Nanobody design against ComFB

The target was the late competence development protein ComFB from Methylococcaceae, possibly a single domain of it: MSNINNYYERLVVDQLWSMAQKSKEPLPQDFIDDVACLALNRLPACYVRSMVDKSSYITDQAYQEMENAVAEAINQAIEQVRLNPRGQRD

The starting nanobody was: QVQLVESGGGLVQAGGSLRLSCAASGNISAVGKVGWYRQTPGSQRELVATIYINPNGYAGNTNYVDSVKGRFTISGDNAKNTVYLQMSSLKPEDTAVYYCNLDDLLAVYSDDYYYWGQGTQVTVSS

The two are predicted to dock like this:
């Protein structure tokens, strides 16, 4: 229960959840966890005290740019997991 | 099963424009990589451009081979399961059969993840 949050972590988790709901086959939890870690390590830190306050101050365009950055990081993470399944990861 | 259907090819004068479409149907995961490739007789298929598809209505980041940068634009419409290649400032060297490819990135357990369309001919006259 921390008052410090990583804004990108919430966006990554939300996109991965959406992907899992729309996947034609069940995604293994290890795959999801590996992708999440690799994606977050590609994203800059964005620590905030309140997710609600951060969301209130961002323009729609800035939010879309963050969503795009998350999607790109996830895509690259997926490609990396496919090339090195169950290899070394952070 | 997934099917890809290309359309929009044809004959156009140098300097002209065409828009190619790649419509996908079938059971596709929410995340994939779509590529446009082109091929002339006697050569291997050459990558032209790629775009990612994701579930949030955003088509993802794009990449282009140097020879088409600034002239071609790849884009997607997730609602229509369709990817486009807008070709501008066409040159005779762009004459080729253009193929669409889908790599289904979430097909973790399936061998059914890599698909090609039938191709559409683009002919650029001088």
């Amino acid at each position: 229960m921390s008052n410090i949050n990583n804004y990108y972590e919430r966006l990554v988790v939300d996109q991965l959840w959406s992907m899992a709901q729309k996947s034609k086959e069940p995604l293994p939890q290890d795959f999801i966890d590996d992708v999440a870690c690799l994606a977050l390590n590609r994203l800059p830190a964005c620590y905030v005290r309140s997710m609600v306050d951060k969301s209130s101050y961002i323009t729609d365009q800035a939010y879309q740019e963050m969503e795009n950055a998350v999607a790109e990081a996830i895509n690259q993470a997926i490609e990396q997991v496919r090339l090195n399944p169950r290899g070394q990861r952070d | 099963q997934v099917q890809l259907v290309e359309s929009g090819g044809g004959l156009v004068q140098a300097g002209g424009s065409l828009r190619l479409s790649c419509a996908a149907s079938g059971n596709i995961s929410a995340v994939g990589k779509v590529g446009w490739y082109r091929q002339t007789p006697g050569s291997q298929r050459e990558l032209v451009a790629t775009i990612y598809i994701n579930p949030n209505g955003y088509a993802g980041n794009t990449n282009y081979v140097d020879s088409v940068k600034g002239r071609f634009t790849i884009s997607g419409d997730n609602a229509k399961n369709t990817v486009y290649l807008q070709m501008s400032s066409l040159k005779p060297e762009d004459t080729a059969v253009y193929y669409c490819n889908l790599d289904d990135l979430l097909a973790v357990y399936s061998d059914d993840y890599y698909y090609w369309g039938q191709g559409t001919q683009v002919t650029v006259s001088s």

The site was mostly helical. On one side lay the target's M19 and K22 and a loop running through P28, and on the other a polar stretch with E72, N75, E79 and R82. At the start, the binder's K33 and D103 formed salt bridges with the target's E79 and R82, respectively. All structures and binding outcomes here were computed, not measured. Residues are numbered sequentially along each chain, without an antibody numbering scheme.

Round 1 made D103→R and L105→H in CDR3, and predicted affinity slipped. Both original residues had touched the target's R82. The mutant could not be placed reliably, so its contacts were unknown, although an arginine facing R82 would be expected to repel it. The starting sequence remained the working design.

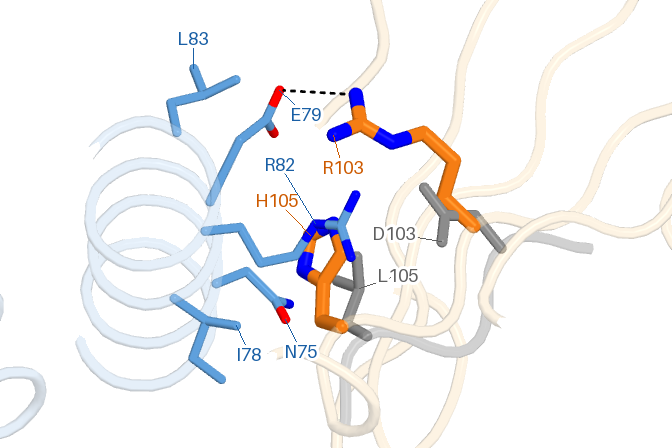
D103→R and L105→H near the target's N75, I78, E79 and R82, with old side chains gray, new ones orange and target residues blue. Throughout, dashed lines are the polar contacts of just the one model drawn; a bond that most other predictions lack is treated as absent in the text.

In round 2 the binder took on L106→M in CDR3, with essentially no change in predicted binding. Leucine had rested against the target's M19, L27 and F31. Methionine, also hydrophobic, kept M19 and L27, while the binder's P55 lost a backbone hydrogen bond to the target's K22. The mutation was not kept.

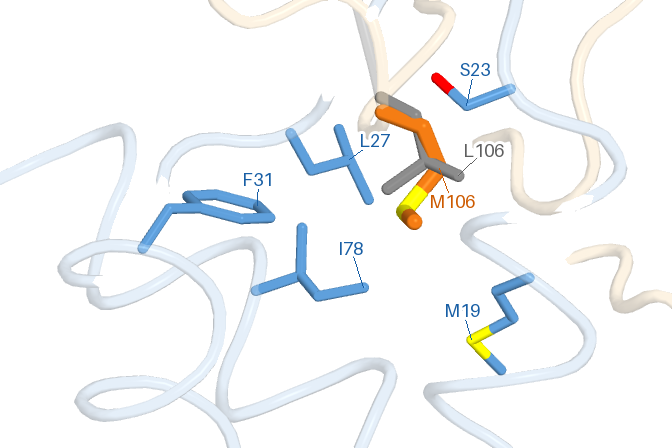
L106→M with the target's M19, L27 and F31.

Round 3 paired N27→S with V31→R in CDR1, which appeared beneficial to modelled binding. S27 replaced side-on packing against the target's K24 with a backbone hydrogen bond. Valine had touched only the target's M19, whereas arginine also reached I74 and hydrogen-bonded to Q15, N75 and the backbone of A71. Its long stem and polar tip plausibly suited this mixed surface, though neither mutation was tested alone. The binder's Y58 settled against the target's Q15 and A71, while its P55 lost contacts. Both mutations entered the working design.

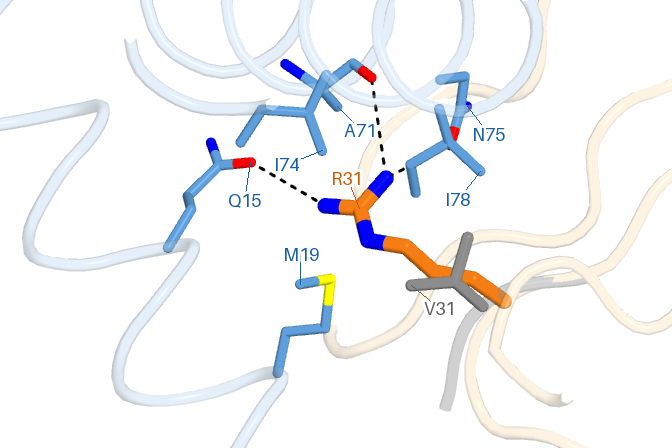
V31→R with the target's Q15, M19, A71, I74 and N75.

With D104→Y in CDR3 in round 4, predicted affinity fell. The aspartate had formed a salt bridge with the target's K24, and the uncharged tyrosine found no lasting partner. The binder's S27 also lost its bond to K24, suggesting a looser hold on that loop. D104 stayed.

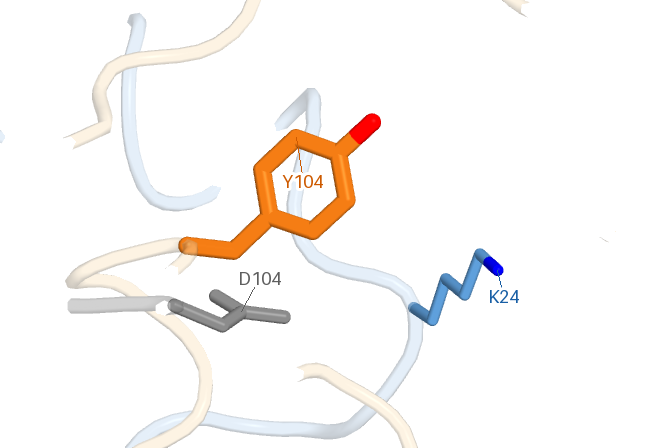
D104→Y with the target's K24.

Round 5 introduced L105→M and S110→R in CDR3, and the result was an improvement in predicted binding. Methionine kept leucine's contact with the target's I78 and added N75. Neither residue at binder position 110 held a steady contact, so any contribution from it went unexplained. Both mutations were carried forward.

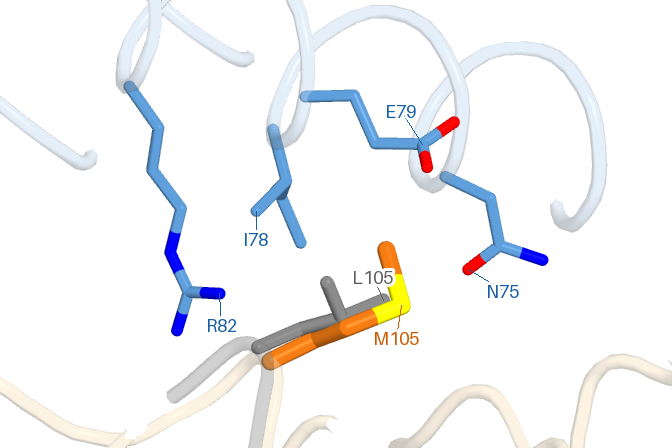
L105→M with the target's N75 and I78.

Round 6 combined R31→Y with V108→I in CDR3, which appeared detrimental to computed binding. Tyrosine lay against the target's M19, I74, N75 and I78 and hydrogen-bonded to Q15, but lacked arginine's bonds to A71 and N75. Isoleucine kept the target's P28 and exchanged E25 for F31. Neither was retained.

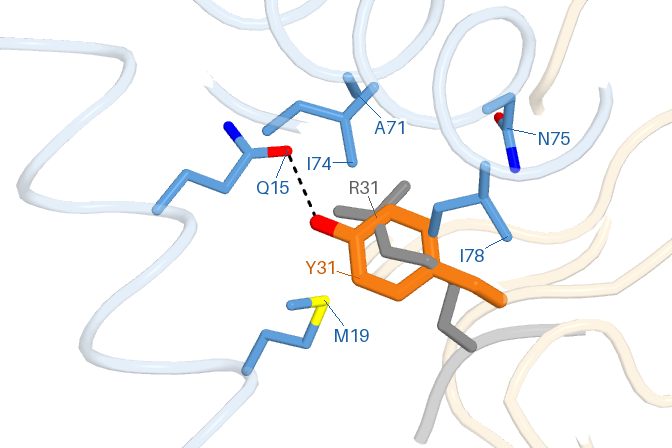
R31→Y with the target's Q15, M19, A71, I74, N75 and I78.

When round 7 made R31→Y alone, predicted affinity dropped, so this mutation was sufficient for a loss. The same arginine hydrogen bonds disappeared, as did one from the binder's N54 to the target's N75. Extra aromatic packing and a new backbone bond from the binder's I53 to N75 apparently did not compensate. R31 stayed.

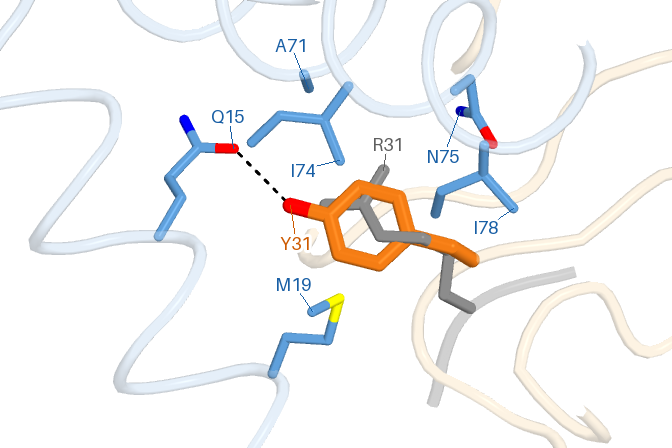
R31→Y alone, with the target's M19, A71, I74 and N75.

Round 8 gave the binder R31→S and, in CDR3, Y113→L, for a loss of predicted binding. Serine still bonded to the target's N75 but seemed too short to reach A71 and I74. Leucine gave up the tyrosine's contact with the target's R82. Either could have contributed, and both were discarded.

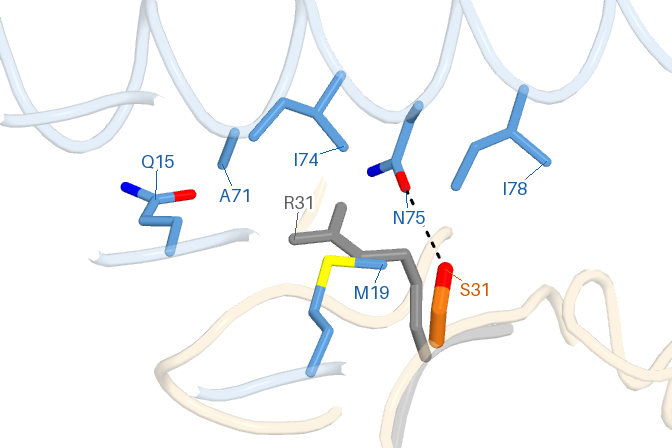
R31→S with the target's A71, I74 and N75.

In round 9, M105→L with L106→M appeared beneficial to predicted binding. The restored leucine touched the target's N75 and I78, just as methionine had. M106 extended its position's contacts from the target's M19 to K22 and S23. Since L106→M had been neutral in round 2, its effect may have depended on the surrounding sequence, and it could not be credited alone. The pair joined the working design.

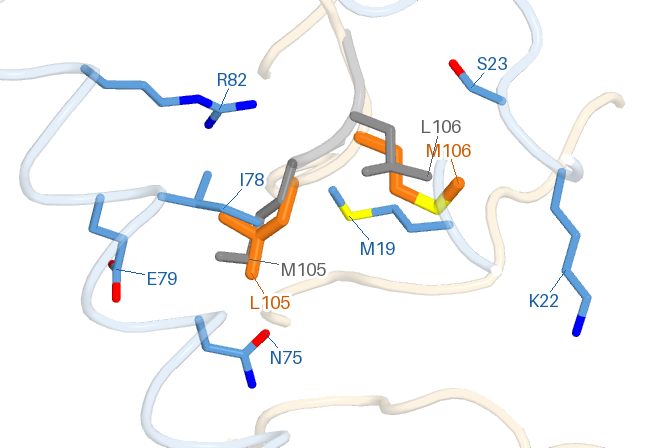
M105→L and L106→M with the target's M19, K22, S23, N75 and I78.

With D103→Y and D104→N in round 10, computed affinity declined. Y103 removed a like-charge approach to the target's E79 and hydrogen-bonded to R82, but sacrificed the salt bridge. N104 kept the backbone bond that D104 by then made to R82. The binder's Y58 also came away from the target's Q15, E67 and A71. The charge pair may have been worth its nearby repulsion, and both aspartates stayed.

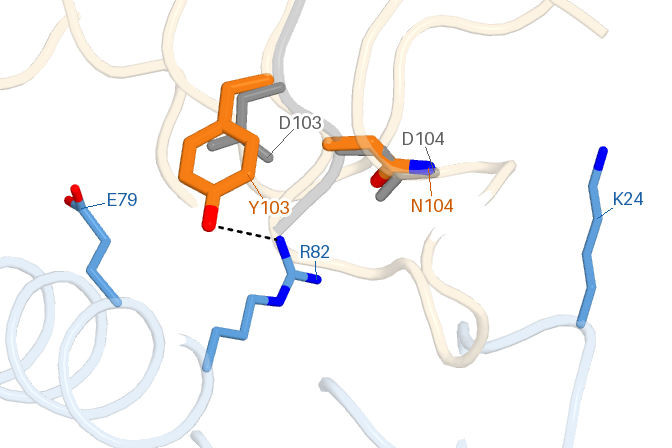
D103→Y and D104→N with the target's K24, E79 and R82.

Round 11 introduced Y58→A in CDR2 and L105→I, and the result was a large loss of predicted binding. Tyrosine had covered the target's Q15, E67 and A71, whereas alanine only grazed Q64, N68 and A71. Isoleucine preserved the contacts with the target's N75 and I78 and added a backbone bond to R82. The missing ring was thus the likelier cause, though it was not isolated. Both were dropped.

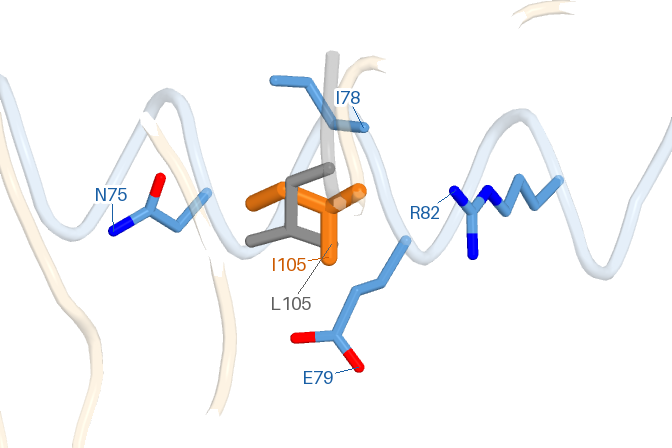
L105→I with the target's N75, I78 and R82.

In round 12, M106→Y appeared strongly detrimental to predicted binding. Methionine had fitted against the target's M19, K22 and S23, but the mutant gave no dependable binding orientation. A rigid ring may have been too bulky where leucine and methionine both fitted. M106 stayed.

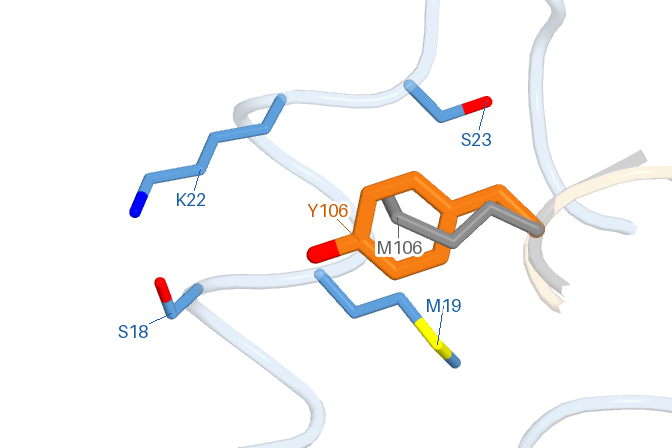
M106→Y with the target's S18, M19, K22 and S23.

When round 13 made G32→H in CDR1, predicted affinity climbed. Neither residue steadily touched the target, so the effect was presumably indirect, perhaps through loop shape. The binder's R31 gained contact with the target's M19 while losing a bond to Q15, and the binder's N56 gained a hydrogen bond to the target's K22. H32 was kept.

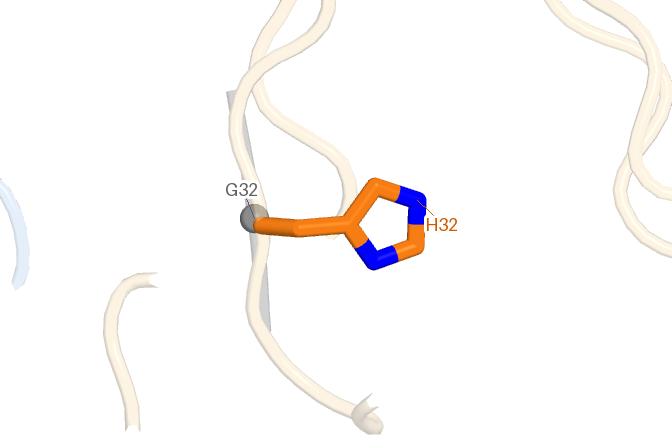
G32→H, with no target residue near enough to be drawn.

In round 14 the binder took on R31→T and L105→V, with a large loss of modelled binding. Threonine held none of arginine's contacts with the target's M19, A71, I74 and N75. Valine lost the packing on N75 and I78, making only a backbone bond to R82. The binder shifted, possibly because both shorter side chains fell short of the helix. Neither was kept.

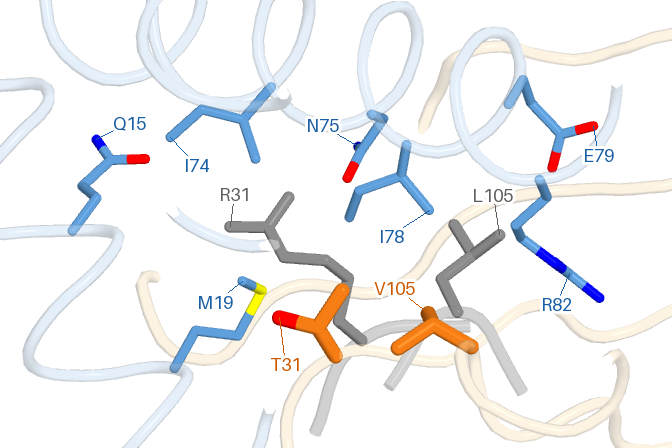
R31→T and L105→V with the target's M19, I74, N75, I78 and R82.

Round 15 paired P55→T with Y58→L in CDR2, which appeared highly detrimental to predicted binding. Proline had only brushed the target's K22, and threonine met Q15 and S18. Leucine, however, merely skimmed Q64, abandoning the surface that tyrosine had covered. The binder moved, and its R31 lost the target's A71, I74 and N75. The working design was unchanged.

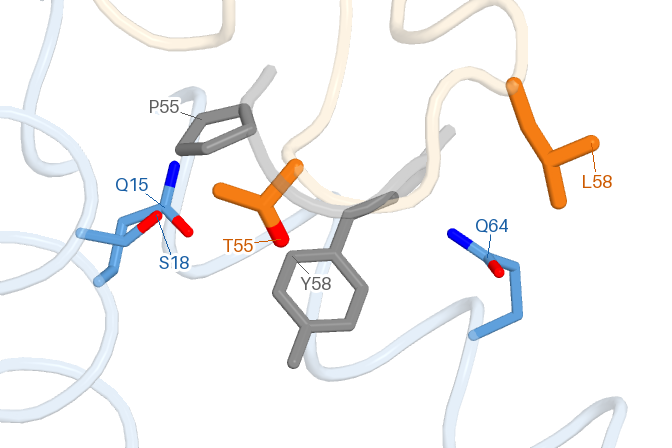
P55→T and Y58→L with the target's Q15, S18 and Q64, the old binder overlaid on the new pose.

With P55→W and, in CDR3, A107→Q in round 16, predicted affinity fell sharply. Tryptophan leaned on the target's S18, and residue 107 went from grazing the target's R82 to a backbone bond with it. Yet the binder shifted, its N56 leaving the target's K22 and its Y58 leaving Q15 and E67. Proline may have been holding CDR2 in shape, though it was never changed alone. Both mutations were dropped.

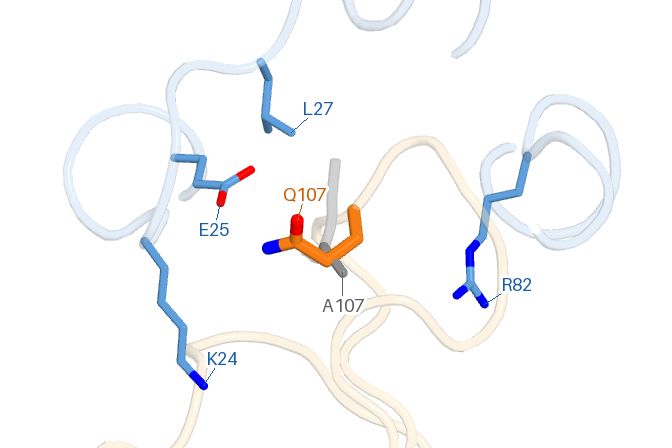
A107→Q with the target's K24, E25, L27 and R82.

The best design was that of round 13, carrying N27→S, V31→R, G32→H, L106→M and S110→R. It had a confidently modelled interface and was predicted to bind far better than the start: QVQLVESGGGLVQAGGSLRLSCAASGSISARHKVGWYRQTPGSQRELVATIYINPNGYAGNTNYVDSVKGRFTISGDNAKNTVYLQMSSLKPEDTAVYYCNLDDLMAVYRDDYYYWGQGTQVTVSS

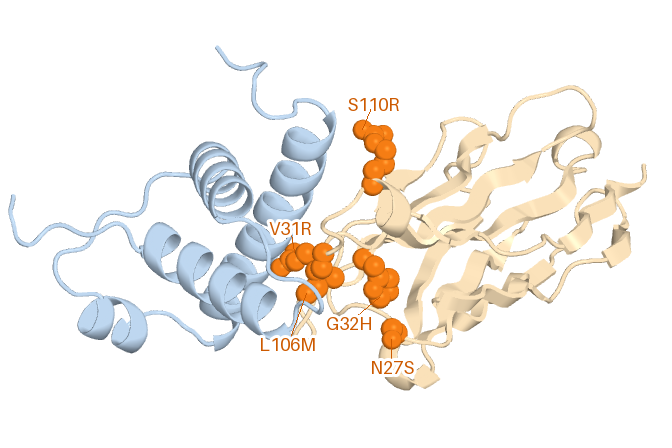
The final complex, with the target pale blue, the binder pale orange and side chains that differ from the start as orange spheres.

Overall, the predictions favored a binder that gripped the target's helix from A71 to R82. At binder position 31 they preferred arginine, long enough to pack on the target's M19 and I74 while bonding to A71 and N75. They favored tyrosine at 58 over the target's Q15, E67 and A71, leucine or methionine at 105 against I78, and methionine at 106 beside M19. Histidine at 32 helped without direct contact.

The polar side of the interface rested on the binder's K33 and Y52 facing the target's E79, and its D103, D104 and Y113 facing R82. The predictions argued against tyrosine at binder positions 31, 104 or 106. With less certainty, because these mutations came in pairs, they also disfavored shortening residues 31 or 58, β-branched residues at 105, removing the charge at 103 and replacing P55.